The target was tRNA-specific adenosine deaminase from Mycoplasmatota.

Target sequence: MSQDLDITMKSQENQKKYKFMKAALKEAQKAADKEEVPVGAVVVYQDKIIARAHNMRENKQIFHGHAEFLAMMKAQKKMKSWRLEDCEIYVTMEPCPMCAGAMIQSRIKKVYYGVADKKSGVATSICHLFDLPFNHKVETEGLIMHKESEKILKSFFQKLRER

Starting minibinder sequence: QKAREIAEKLVKIMLEFEDLNDKFKPIVEKFLKILKKLKNFSLEELKEVKKEFEKEFNSIDYDKKDDSYYQVFFLFSLIFELLELEKKQ

Predicted complex (target, then binder):
């Protein structure tokens, strides 16, 4: 009885994670279609997507981790608050230092990320920034649909090398 | 000590990897140098460094919609929090 209910609840939780990461991957594909680095992000509040963004290369102000920063700014505008308490963020690539700082300062509850970023990712790659004892704890879970993120990224950078 | 080393690494990544708006590059470079010199700092020294950062950061003429403004602000706010927490130990 309780084991069956437990399994059903975990399956529904996994479906939500994949649903939201699929939405972030759709944003990453939009960036790829525009010849931008294919990173996408969504912000979720109470199981609903309240903001979406993808990487944009429009001037010197665009960073590779810009998708999650843009999504958080849109969410803050919609919530009419700098605080994103009880919000989750799904991003197709491991957060960079600046986006991690924004997540901590904005009180994000949890970040789900896809592929690791060995050069600048701070969840596990260059350091474990989210595990440090800051005044607010952002929970992390990585490698969510990371093979899809990796496929889009590899295809994008292969095209750049072939030029 | 560990916090300082992490802070230096994070600032170096900001300078090397991202197209930081040129208006913010000097303050980031200056405070990287300050972090390198700050081996055994007191909370009073950290307070003075933080105050100096805030003064210079607030003097930069920028568009408030500039992503570099928010990214520098959040990263250095995080760095100062990290250094303060280490010193409380």

All complexes described here were computer models, so the binding outcomes are predictions, not measurements.

The first step, E18R+F74M, weakened the modelled interaction, and the starting design remained the template. In binder helix 4, F74 had packed against target F69, W82, A102 and Q105. Methionine kept only A102 and Q105, suggesting that the ring was better suited to the two aromatic partners. Loop residue E18 had only grazed target I62, and arginine found no lasting partner. The binder also shifted, losing its M14 contact with target M98.

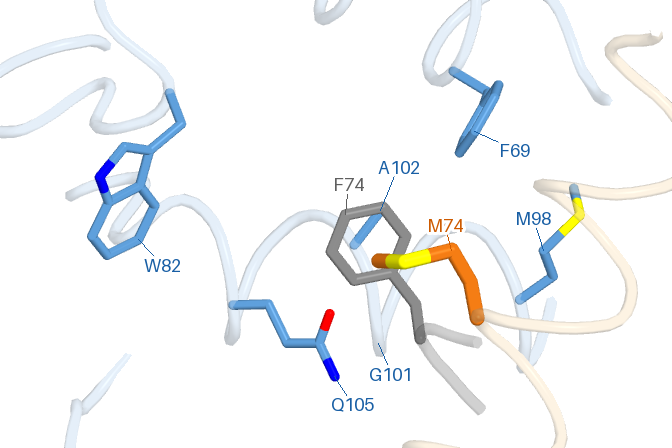
F74M near target F69, W82, A102 and Q105, with the old side chain gray, the new one orange and target residues blue. Each close-up shows one of several predicted models, with close polar atoms joined by dashes; the text counts only contacts that most of the models share.

F17Y+D66N left the modelled interaction essentially unchanged and was not retained. Both binder positions lay in loops. Tyrosine packed against target M98, whereas F17 had merely brushed target S120, and residue 66 made no persistent contact in either form. Binder D67 lost its hydrogen bond and packing with target H66, which may have offset the gain.

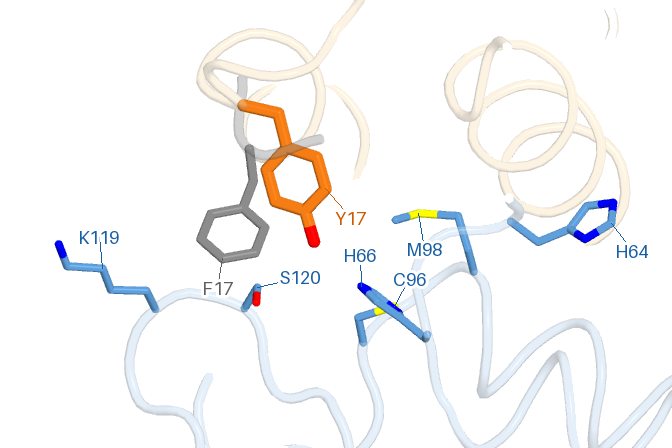
F17Y with target H66, M98 and S120.

E81D+L85Y was inferior by the score and was discarded. In binder helix 4, E81 had hydrogen-bonded to target Q105 and N135 and, like L85, lain against target F134. The variant could not be placed reliably, leaving it unclear whether the shorter acid or the bulkier tyrosine was responsible.

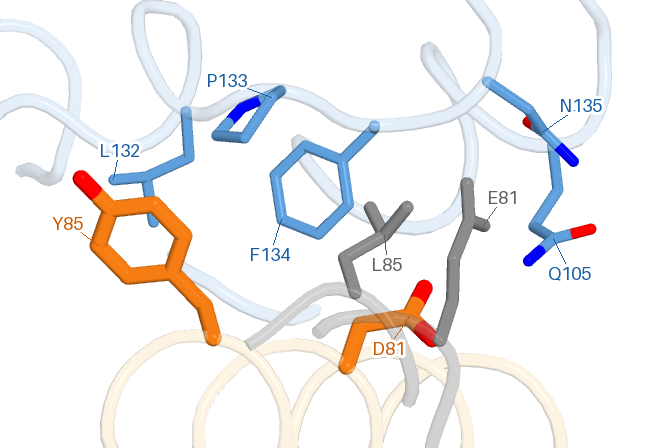
E81D and L85Y with target Q105, F134 and N135.

With F74K+L82F, the modelled interaction became much weaker, and the template stood. No dependable complex emerged. Lysine probably suited the largely nonpolar surroundings of binder F74 poorly, although phenylalanine may also have crowded the site where binder L82 had met target L132 and F134.

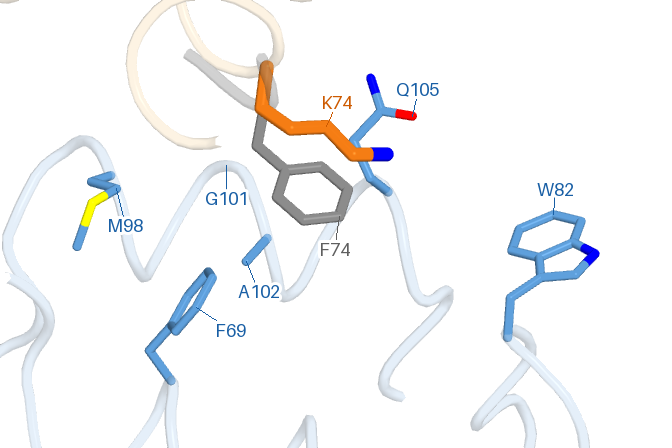
F74K with target F69, W82, A102 and Q105.

D67M+S77M strengthened the modelled interaction and became the template. Both substitutions lay in binder helix 4. D67 had hydrogen-bonded to target H66 and packed against H66 and F69, while methionine gave up the bond and packed against target F69 and L70. A flexible hydrophobic chain plausibly suited that patch better than a charge. Binder residue 77 only skimmed target Q105 before and after, though its contribution was not isolated.

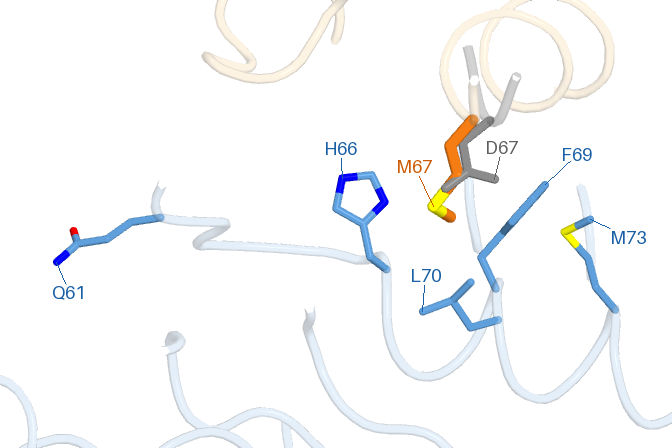
D67M with target H66, F69 and L70.

L10Y+M14I+E81L scored far below the template and was dropped. In binder helix 1, L10 had contacted target P97 and L129, and M14 had contacted target M98. Tyrosine added bulk, isoleucine branched closer to the backbone, and leucine could not make the hydrogen bonds of binder E81. Without a trustworthy model of the complex, these effects could not be separated.

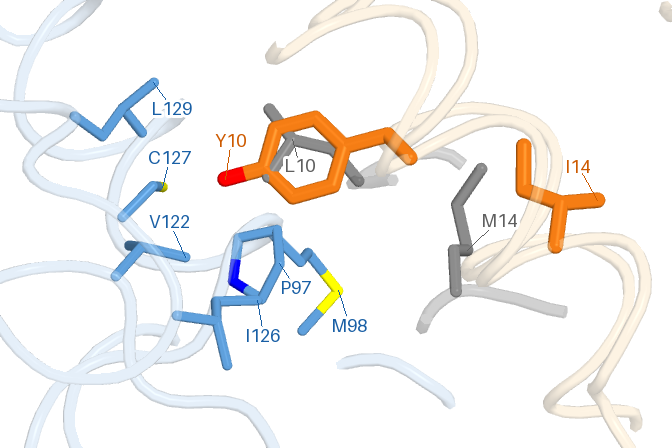
L10Y and M14I with target P97, M98 and L129.

L10A+L75K also made the modelled interaction much weaker and was set aside. Alanine gave up the packing of binder L10 against target P97 and L129, leaving only faint contact with target C127 and L129. In helix 4, L75 had rested against target P97 and M98, but lysine scarcely reached M98. The binder moved, and the result suggested that this nonpolar patch needed hydrophobic cover from one or both positions.

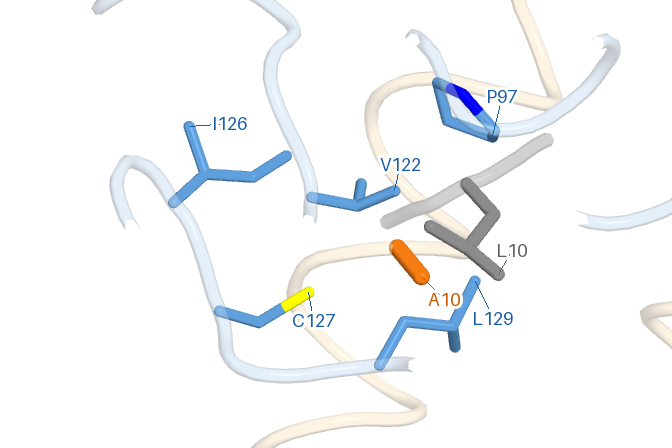
L10A with target P97, C127 and L129.

F74K+L78Q+L82I was greatly inferior by the score, so the template was kept. The substitutions ran along one face of binder helix 4, where L78 had nestled among target G101, I104, L129 and F134. No reliable arrangement was found. Making both 74 and 78 polar probably disrupted the hydrophobic center of the interface, and any effect of isoleucine at 82 was obscured.

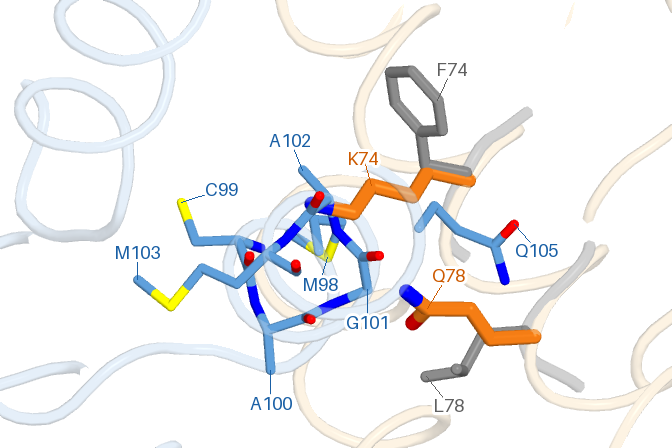
L78Q and F74K, with the variant overlaid on the earlier design's placement, near target G101, A102 and Q105.

The modelled interaction weakened sharply with I6N+E81S, which was not carried forward. I6, in binder helix 1, had lightly touched target L129 and L132, nonpolar partners ill matched to asparagine. Serine was probably too short to maintain the contacts of binder E81 with target Q105, F134 and N135. Both explanations remained tentative because the variant's position was uncertain.

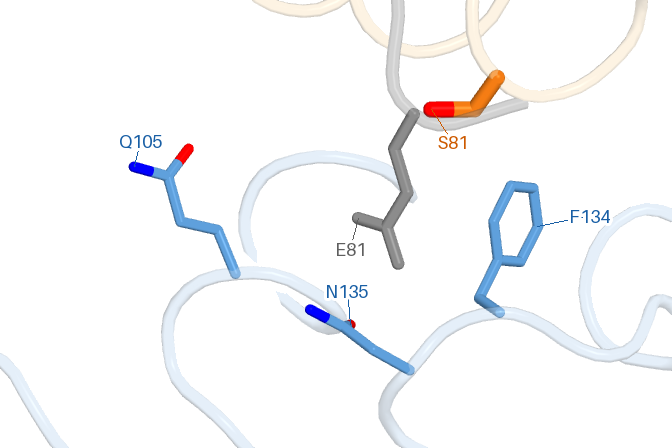
E81S with target Q105, F134 and N135.

L75F+L85I was superior by the score and became the new template. Isoleucine kept the contact of binder L85 with target F134 and added target P133, suggesting a good fit of the branched chain to that loop. F75 made only slight contact with target M98, less than leucine had made with P97 and M98. The binder also settled differently, bringing its I6 against target C127 and L132 and its I13 against target F63 instead of P97 and S120. The gain may have come partly from this rearrangement.

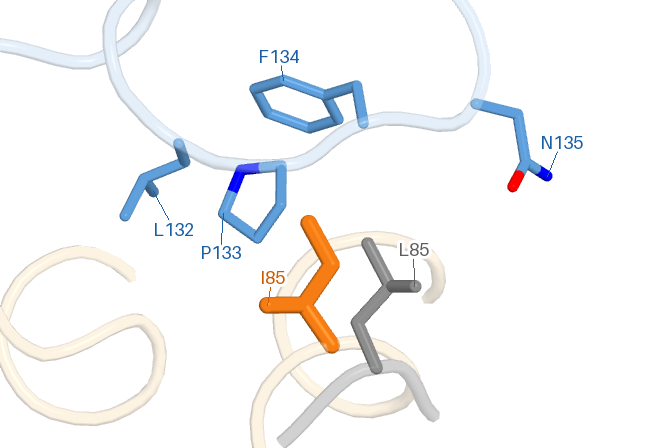
L85I with target P133 and F134.

I6M+Y70L gave a much weaker modelled interaction and was rejected. Methionine kept the contacts of binder I6 with target C127 and L132 and added L129. In helix 4, leucine met target F69 and M73, as Y70 had. These local contacts did not explain the decline, although an accompanying shift cost binder Q71 its hydrogen bond to the backbone of target I62.

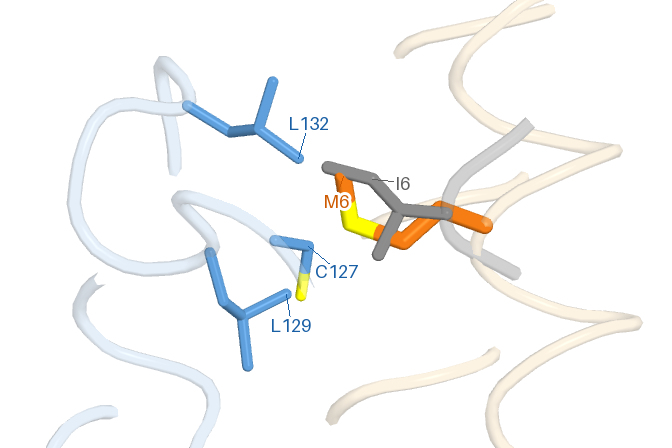
I6M with target C127, L129 and L132.

M67I+Q71L+I85F was far inferior by the score, leaving the template unchanged. Binder Q71, in helix 4, had packed against target I62 and M98 and made a hydrogen bond that leucine could not form. Isoleucine had less reach than binder M67 toward target F69 and L70, and phenylalanine added bulk beside target P133 and F134. The complex was too uncertain to single out a cause.

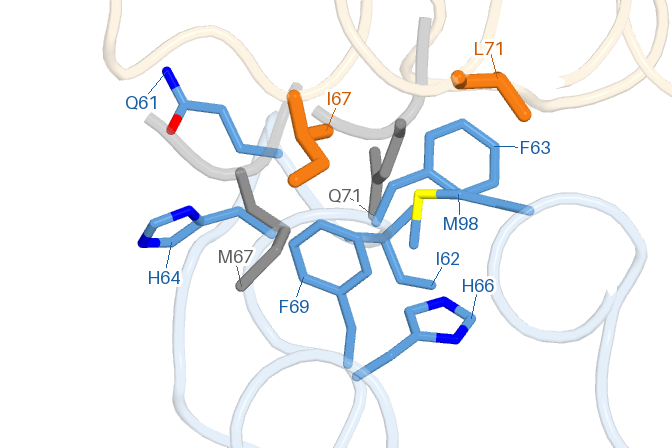
Q71L and M67I with target I62, F69 and M98.

I13L+F17M+I85F substantially weakened the modelled interaction and was not adopted. Binder I13 and F17 had both contacted target F63, and F17 had also contacted I62. In a repositioned complex, L13 met target P97 and I126, while M17 met target C96 and M98. Binder F85 kept target P133 but lost F134. As in the earlier aromatic variants, a ring at 85 may have been a poor fit, but it was never tested alone.

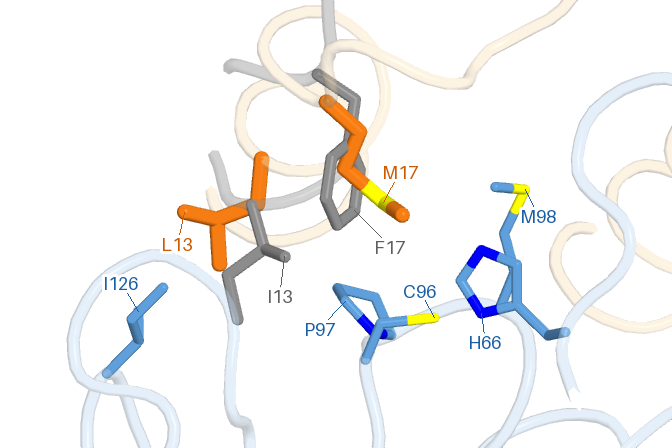
F17M and I13L, with the old binder overlaid on the new placement, near target C96, P97, M98 and I126.

Q71Y+F74K likewise scored far lower, and the template was retained. Tyrosine packed against target F69 and M98 but lost the contacts of binder Q71 with target I62. Binder K74 packed against target Q105 and formed a backbone hydrogen bond with it, yet abandoned the contacts F74 had made with target F69 and A102. The binder shifted, and the new polar contact apparently did not make up for the lost packing.

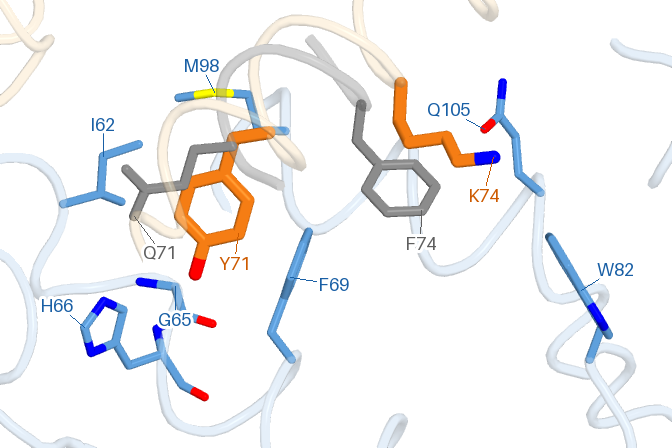
Q71Y and F74K with target I62, F69, M98 and Q105.

S42T+Q71A+E81D made the modelled interaction stronger and became the template. Binder loop residue 42 had no sustained target contact in either form. Alanine at 71 exchanged target I62 and M98 for F63, which binder M67 now also reached, so the small side chain may have made room for that ring. The glutamine's hydrogen bond was evidently dispensable. Binder E81 had by then only packed against target F134, and aspartate did the same. Binder I13 returned to target P97 and S120.

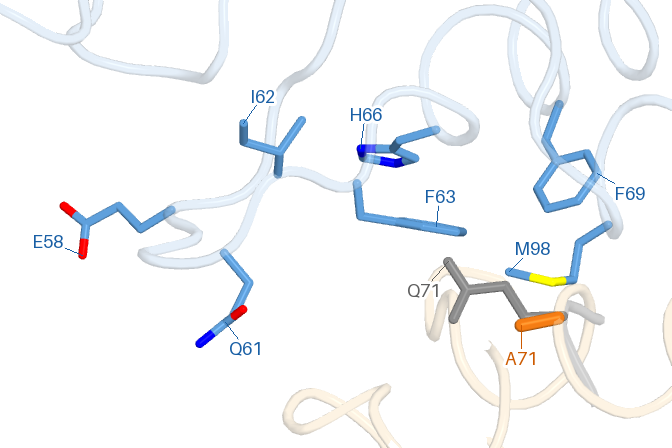
Q71A with target I62, F63 and M98.

This design, carrying S42T+D67M+Q71A+L75F+S77M+E81D+L85I, was the best overall. It was far superior to the start by the score, and its interface was predicted with confidence.

Final sequence: QKAREIAEKLVKIMLEFEDLNDKFKPIVEKFLKILKKLKNFTLEELKEVKKEFEKEFNSIDYDKKDMSYYAVFFFFMLIFDLLEIEKKQ

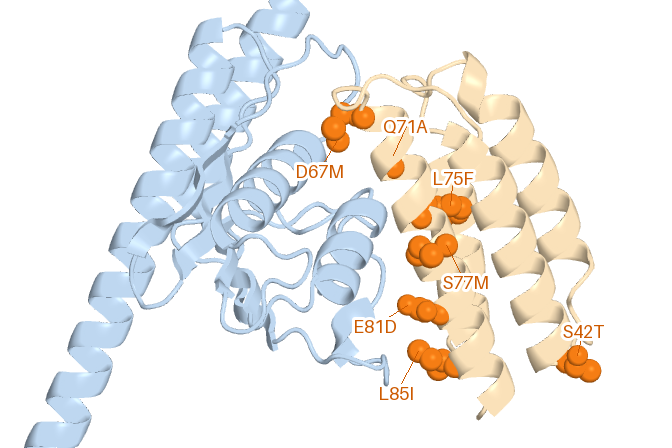
The final complex, with the target pale blue, the binder pale orange and side chains that differ from the start as orange spheres.

For this target, the predictions favored a mostly hydrophobic face on binder helix 4. At its center, aromatic F74 covered target F69, G101, A102 and Q105, while aliphatic L78 met target P97, G101, L129 and F134. At one end, flexible M67, aromatic Y70 and small A71 together engaged target F63, H66, F69 and M73. At the other, short acidic D81 and aliphatic L82 and I85 surrounded target F134. Binder F75 and M77 added packing against target M98 and Q105, respectively.

Binder helix 1 supplied aliphatic I6, L10 and I13 against target P97, S120, C127 and L132, with K9 hydrogen-bonded to the backbone of target I126. The binder's loop residue F17 added a ring against target F63.

The predictions disfavored variants with lysine at binder position 74 or 75, polar residues at 6 or 78, alanine or tyrosine at 10, leucine at 70, leucine or tyrosine at 71, leucine or serine at 81, and aromatic rings at 82 or 85. Because substitutions were always combined, these preferences remain inferences. Overall, the models favored well-fitted nonpolar packing over extra bulk or the preservation of individual hydrogen bonds.